Editing an antibody Fv against a DUF2789 protein

The target was a DUF2789 domain-containing protein from Oceanospirillales.

Target sequence: MMITDLIDQDDFYEYLKAAGVPLEQGLSPEQCSQAALQWMSGQDELVRAQFAESVALLQLQIPVMLPEVQEALAVLAAGVRISR

Starting heavy chain (HC) and light chain (LC), each numbered sequentially: VH: QVQLVQSGAEVKKPGASVKVSCKASGYTSTRLKMHWVRQAPGQGLEWIGYINKSNDDTYYNQKFKNRVTMTRDTSTSTAYMELSRLRSEDTAVYYCARKDPLLIFAGFGTSIWGQGTTLTVSS VL: DIQMTQSPSSLSASVGDRVTITCKASQSISYNGKNFLNWYQQKPGKAPKLLIYAASRLQSGVPSRFSGSGSGTDFTLTISPVQAEDFATYYCQQSVDFPLTFGAGTKLELK

Predicted complex (target, then binder):
């Protein structure tokens, strides 16, 4: 059986970009997470809170993510919690 | 706000080929992950295939036995489906469809659909 | 290939009724605790509209009178109460494995 709907690096990139993160093309999942954390640190409290909710929603999908996306999301989620 | 606009209706003879286009607008992503689905008159929905991140990353329903080719052109934000060696039973409405990039959920379907392209194959 | 058997093929209902449509997969369409089952509504001359994904989650903008349930192989779409705009054809679809497959459809008609 081939599982059709795993979250890959392109889905992760598009999700963060749609959530408002200014991302260059061609970034790895780790690079996307680092860029998102850098961007978030420059935002006001409302934007940071909205982004934290977007990250929390994405964490619900961990069981169907590729490993490198899971790792990048873990870094992102940890950084989001520390910024509070 | 994401929209998929398909090319116009086609009339073809058996043995010919058709190439249907699907232009994406209303978002900034250059990634064109796309499903193609058809519906014969009075019949249900039938999945044709899926193109993921490149023209080499495609999955086709074996029913079409190498008669289908899916491609994309990121410079024009357009996906294509070509069906060759047409038969009368290929008469159908052909849809492109994709998932919403903001709703990355396992087990999801396609929430964004083109308007459909009618193909008539008759002698 | 995973076959999707949908029943009934058609049914009649009045505005205000409760309607139940069933969908059965030939093998489990669950993976890591998620059910890869979607429901679509289609009206004549229109593209399908996604109603429910992951068996039970409501797509944005879909009224709460639509609900989905089930797991593994057996799934149900419920409409309660039926409204005038709900007369349409409904399709289930599995999205766990290629080729993606649809049920044959259920036509809901006004009676």

The structures and binding effects described here, however plausible, were computed rather than measured.

The first trial made LC F98N, replacing a CDR-L3 phenylalanine that lay against target Met2 and Thr4. The modelled interaction got stronger, and this became the working design. The asparagine kept only the Thr4 contact, while HC Tyr27, Thr30 and Arg31 gained hydrogen bonds to target Glu14. The benefit may have come from a small resettling of the whole interface.

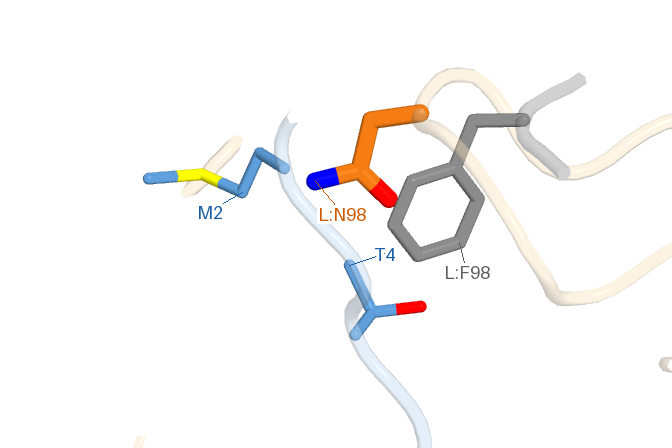
LC F98N beside target Met2 and Thr4, with the old side chain gray, the new one orange and target residues blue. Dashes in these pictures mark polar contacts in a single prediction; the text follows the consensus of the predictions, so the two can differ.

HC F105N changed a CDR-H3 phenylalanine that had no stable target contact in the working design. The variant was a poorer predicted binder and was dropped. Asparagine found no partner either, and HC Thr30 and Arg31 lost their backbone hydrogen bonds to target Glu14, suggesting that the ring had helped position the loops.

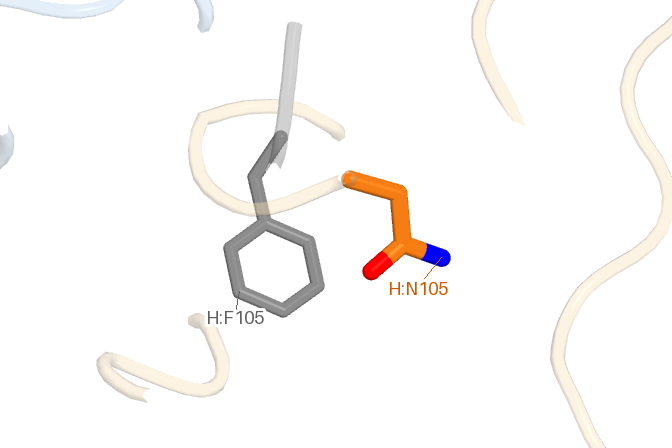
HC F105N, with no target residue near enough to draw.

HC L102E put an acid in place of a CDR-H3 leucine that touched target Ala18 and Ala19. Predicted binding was essentially unchanged, so leucine stayed. Glutamate only grazed target Tyr15 and Ala18, but a new backbone hydrogen bond from HC Phe108 to target Asp5 may have offset the lost packing.

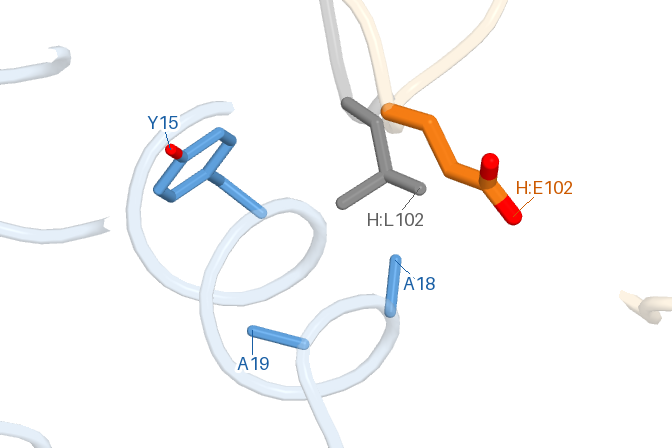
HC L102E with target Tyr15, Ala18 and Ala19.

Next came HC T30I + LC Y31N. The CDR-H1 threonine had hydrogen-bonded to target Glu14 through both backbone and side chain, and the CDR-L1 tyrosine had covered target Ile3 and Leu6. The pair weakened the modelled interaction and was discarded. Isoleucine kept only the backbone bond, and asparagine reached only Ile3. Either the missing threonine hydroxyl or the reduced hydrophobic cover could have been responsible.

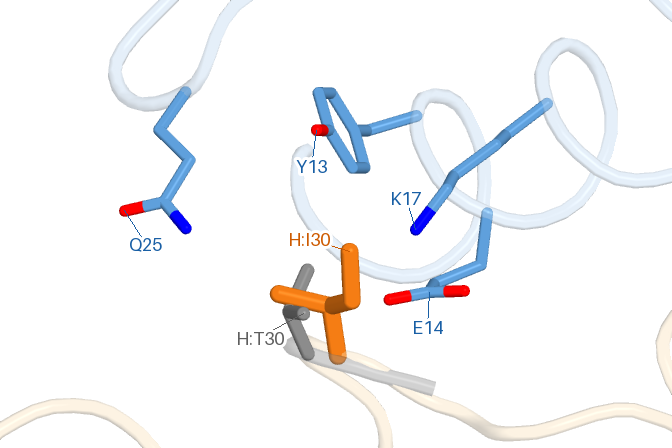
HC T30I with target Tyr13, Glu14, Lys17 and Gln25.

In HC Y50F + LC F36W, the original CDR-H2 tyrosine had just brushed target Thr4, while the CDR-L1 phenylalanine rested on target Ile3 and Asp5. The result, a poorer predicted binder, was set aside. HC Phe50 settled against Thr4, LC Trp36 met target Leu6 and Val64 instead, and CDR-H1 lost contacts. The bulkier indole may have nudged the binder, though its effect was not isolated.

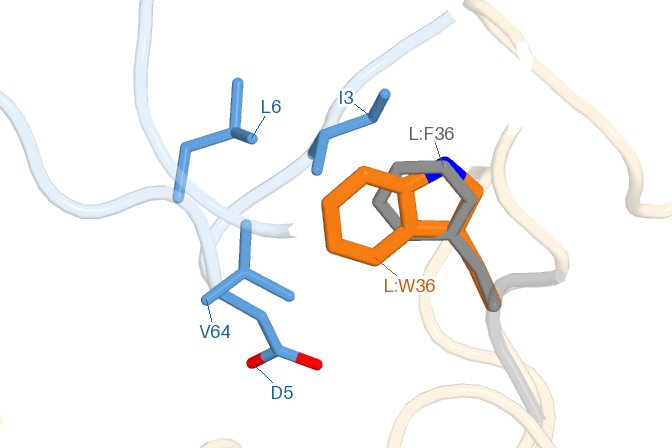
LC F36W with target Ile3, Asp5, Leu6 and Val64, the old binder overlaid on the new pose.

HC L102P + HC A106G altered CDR-H3 where the leucine met target Ala18 and Ala19 and the alanine met target Val64. The modelled interaction got weaker, and neither edit was kept. Proline only skimmed target Tyr15, glycine held no lasting contact, and the binder shifted. Proline restricts a backbone and glycine loosens it, so a changed loop shape was a plausible cause.

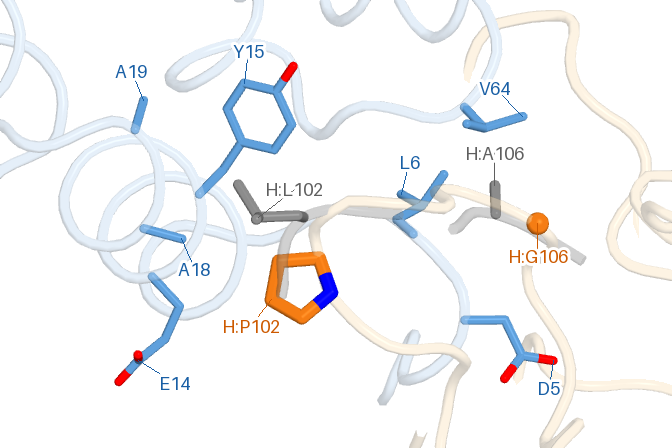
HC L102P + HC A106G with target residues including Tyr15, Ala18, Ala19 and Val64.

HC R31Y + HC K33R exchanged two basic CDR-H1 residues. The arginine had formed a salt bridge with target Asp10, lain along Tyr13 and Glu14, and hydrogen-bonded to Glu14 and the Leu27 backbone. The lysine had paired with target Asp8. This was a far poorer predicted binder and was rejected. It could not be placed reliably on the target, so its contacts were unknown. Losing a positive charge beside an acidic helix probably hurt, though the larger group at HC position 33 may have contributed.

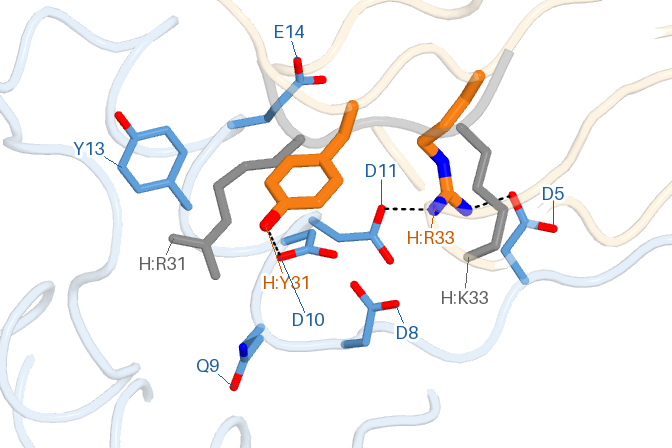
HC R31Y + HC K33R with target residues including Asp8, Asp10, Tyr13 and Glu14.

HC R31P + HC L102N replaced the same arginine, along with the leucine on target Ala18 and Ala19. Predicted binding weakened, leaving the working design as it was. Proline retained none of the arginine's contacts, and asparagine only brushed target Tyr15 and Ala18. Proline lacks both the charge and a backbone NH, which could explain much of the loss.

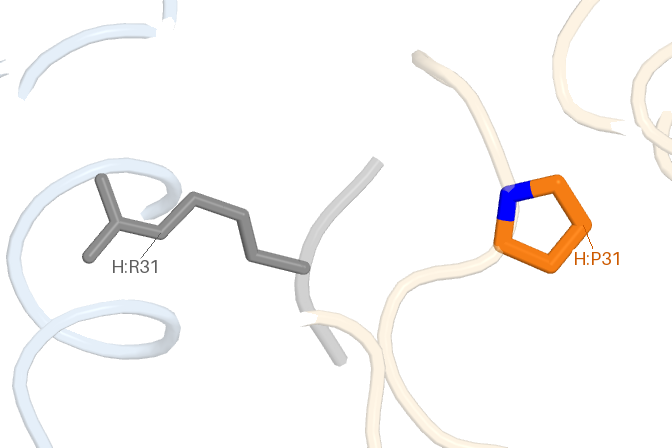
HC R31P, the old binder overlaid on the new pose, with no target residue near enough to draw.

HC P101K changed a CDR-H3 proline seated against target Glu14 and Ala18. The edit gave a weaker modelled interaction and was not retained. Lysine touched only Ala18 and formed no salt bridge, while HC Tyr27 lost contacts with the same helix. The compact, rigid ring apparently suited this spot better than an added charge.

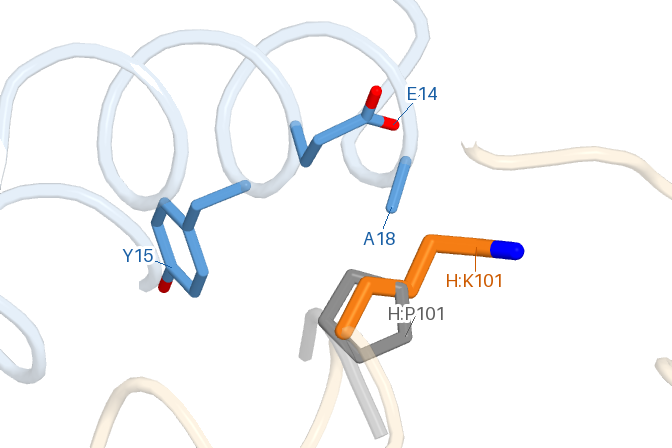
HC P101K with target Glu14, Tyr15 and Ala18.

HC K99W + LC Y31V replaced the CDR-H3 lysine that bridged to target Asp5 and Asp11, and the tyrosine over target Ile3 and Leu6. The modelled interaction became much weaker, and both edits were dropped. No dependable bound arrangement emerged. A bulky neutral ring probably left those acids without a partner, although the small valine may also have cost packing.

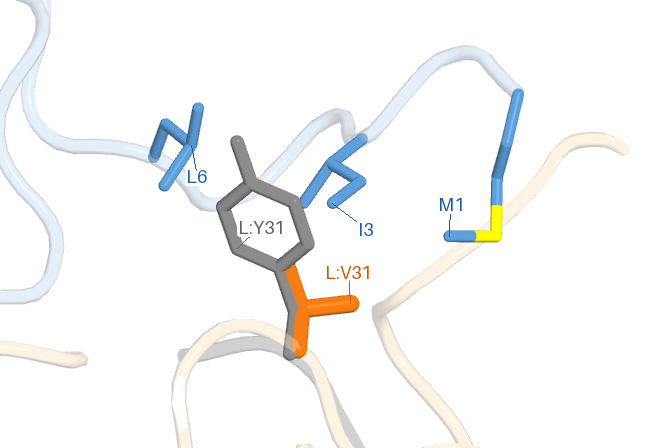
LC Y31V with target Met1, Ile3 and Leu6, the variant overlaid on the earlier design's pose.

HC R31L + LC Y31F revisited the arginine paired with target Asp10 and the tyrosine on target Ile3 and Leu6. The combination was a poorer predicted binder and went no further. Phenylalanine preserved the tyrosine's contacts. Leucine kept the arginine's packing and its backbone bond to target Glu14, but lost the salt bridge and the bond to target Leu27. This suggested, without proving it, that the arginine's charged tip mattered.

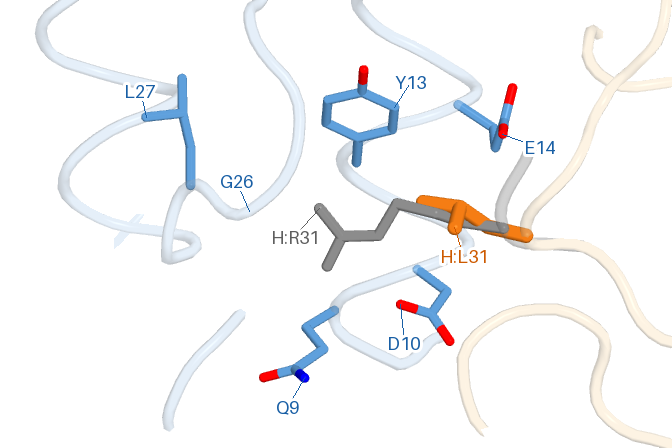
HC R31L with target residues including Asp10, Tyr13, Glu14 and Leu27.

In HC Y27K + LC V96Y, the CDR-H1 tyrosine had hydrogen-bonded to target Glu14 and leaned on Lys17 and Ala18, and the CDR-L3 valine had touched target Ile3. The modelled interaction strengthened, and both edits entered the working design. HC Lys27 made no stable contact, whereas LC Tyr96 spanned target Met1 and Ile3 and formed a backbone-to-backbone hydrogen bond with Thr4. Fuller cover of the target's N-terminus and longer-range attraction to its acidic surface were both possible reasons.

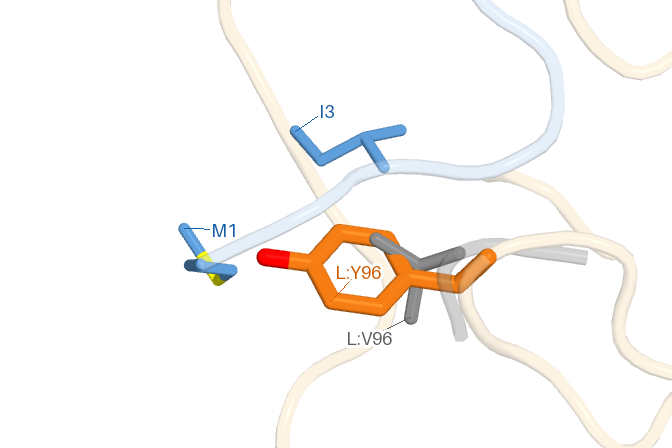
LC V96Y with target Met1 and Ile3.

HC L102R + LC K34R placed arginines where the leucine touched target Ala18 and a CDR-L1 lysine touched target Val64. This made a better predicted binder, which became the working design. HC Arg102 merely grazed target Tyr15 and Ala18, and LC Arg34 kept the Val64 contact, so the contacts did not explain the gain. Extra positive charge might have helped, but glutamate at HC position 102 had earlier cost little or nothing.

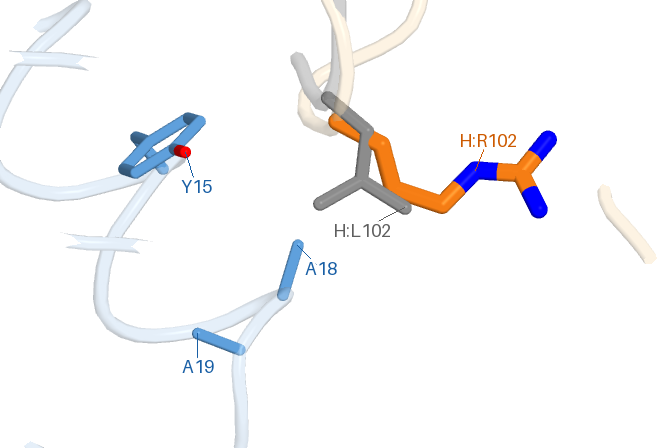
HC L102R with target Tyr15, Ala18 and Ala19.

HC K27Y put tyrosine back in place of a lysine with no steady target partner. The modelled interaction got weaker, so lysine stayed. Tyrosine did regain a hydrogen bond to target Glu14 and contact with Ala18, so direct contacts could not account for the result. This single edit showed that lysine was preferred in this background, perhaps for its attraction to a negatively charged target.

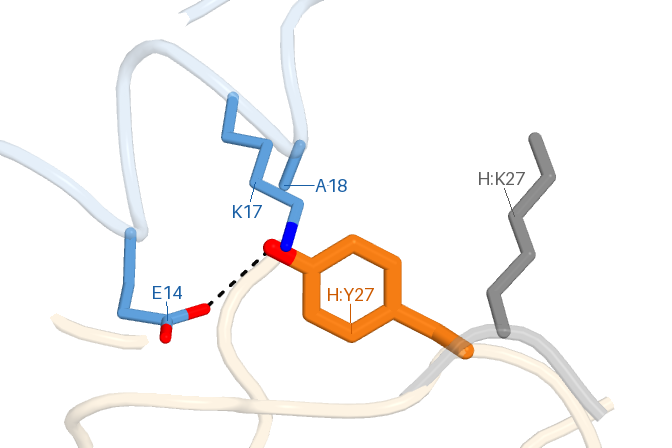
HC K27Y with target Glu14, Lys17 and Ala18.

HC I104V + LC N32E changed a CDR-H3 isoleucine nestled among target Ile7, Asp11, Tyr15 and Leu58, and a CDR-L1 asparagine hydrogen-bonded to the backbone of target Pro63. Predicted binding fell sharply, and the pair was rejected. Valine reached only Tyr15, and glutamate touched Pro63 without the hydrogen bond. An underfilled pocket and a carboxylate unable to donate to a backbone carbonyl could each have contributed.

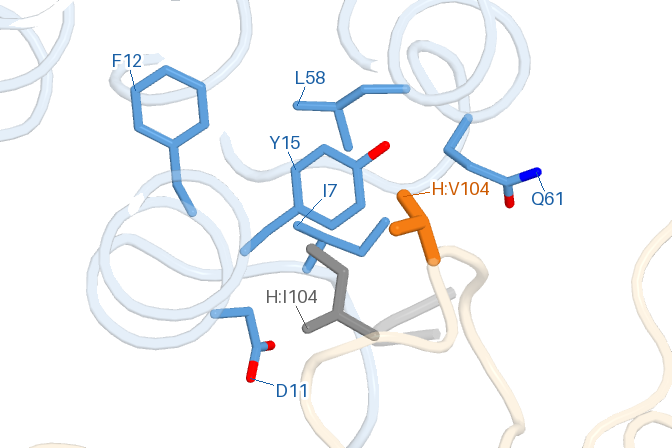
HC I104V with target residues including Ile7, Asp11, Tyr15 and Leu58.

The best design overall carried HC Y27K + HC L102R + LC K34R + LC V96Y + LC F98N. It was a far better predicted binder than the start, with a confidently modelled interface.

Final sequence: VH: QVQLVQSGAEVKKPGASVKVSCKASGKTSTRLKMHWVRQAPGQGLEWIGYINKSNDDTYYNQKFKNRVTMTRDTSTSTAYMELSRLRSEDTAVYYCARKDPRLIFAGFGTSIWGQGTTLTVSS VL: DIQMTQSPSSLSASVGDRVTITCKASQSISYNGRNFLNWYQQKPGKAPKLLIYAASRLQSGVPSRFSGSGSGTDFTLTISPVQAEDFATYYCQQSYDNPLTFGAGTKLELK

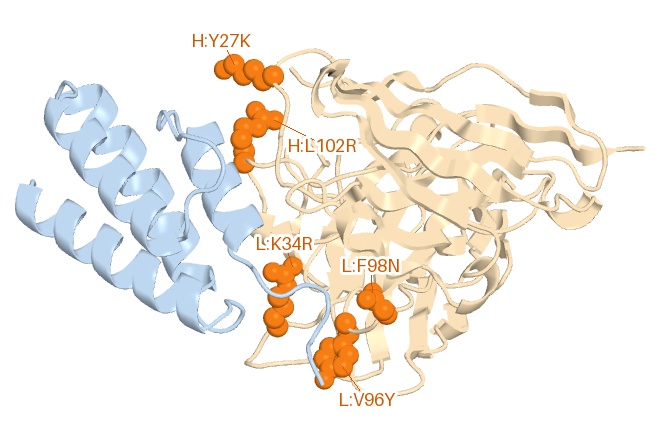
The final complex, with the target pale blue, the binder pale orange and side chains that differ from the start as orange spheres.

The predictions favored basic side chains facing the target's acids: HC Arg31 at Asp10, HC Lys33 at Asp8 and HC Lys99 at Asp11, with CDR-H1 hydrogen bonds around target Glu14. They also favored lysine at HC position 27 and, tested only as a pair, arginines at HC 102 and LC 34. In CDR-H3, they preferred a rigid Pro101, a pocket-filling Ile104 and an aromatic Phe105. The target's N-terminus was best matched by aromatic LC Tyr31, Phe36 and Tyr96, with the small, polar LC Asn98 at target Thr4, while LC Asn32 supplied a hydrogen bond to target Pro63. Although much of the evidence came from paired edits, the predictions argued against removing salt bridges, shrinking well-packed hydrophobic side chains, enlarging LC Phe36, or adding proline or glycine to the contacting heavy-chain loops.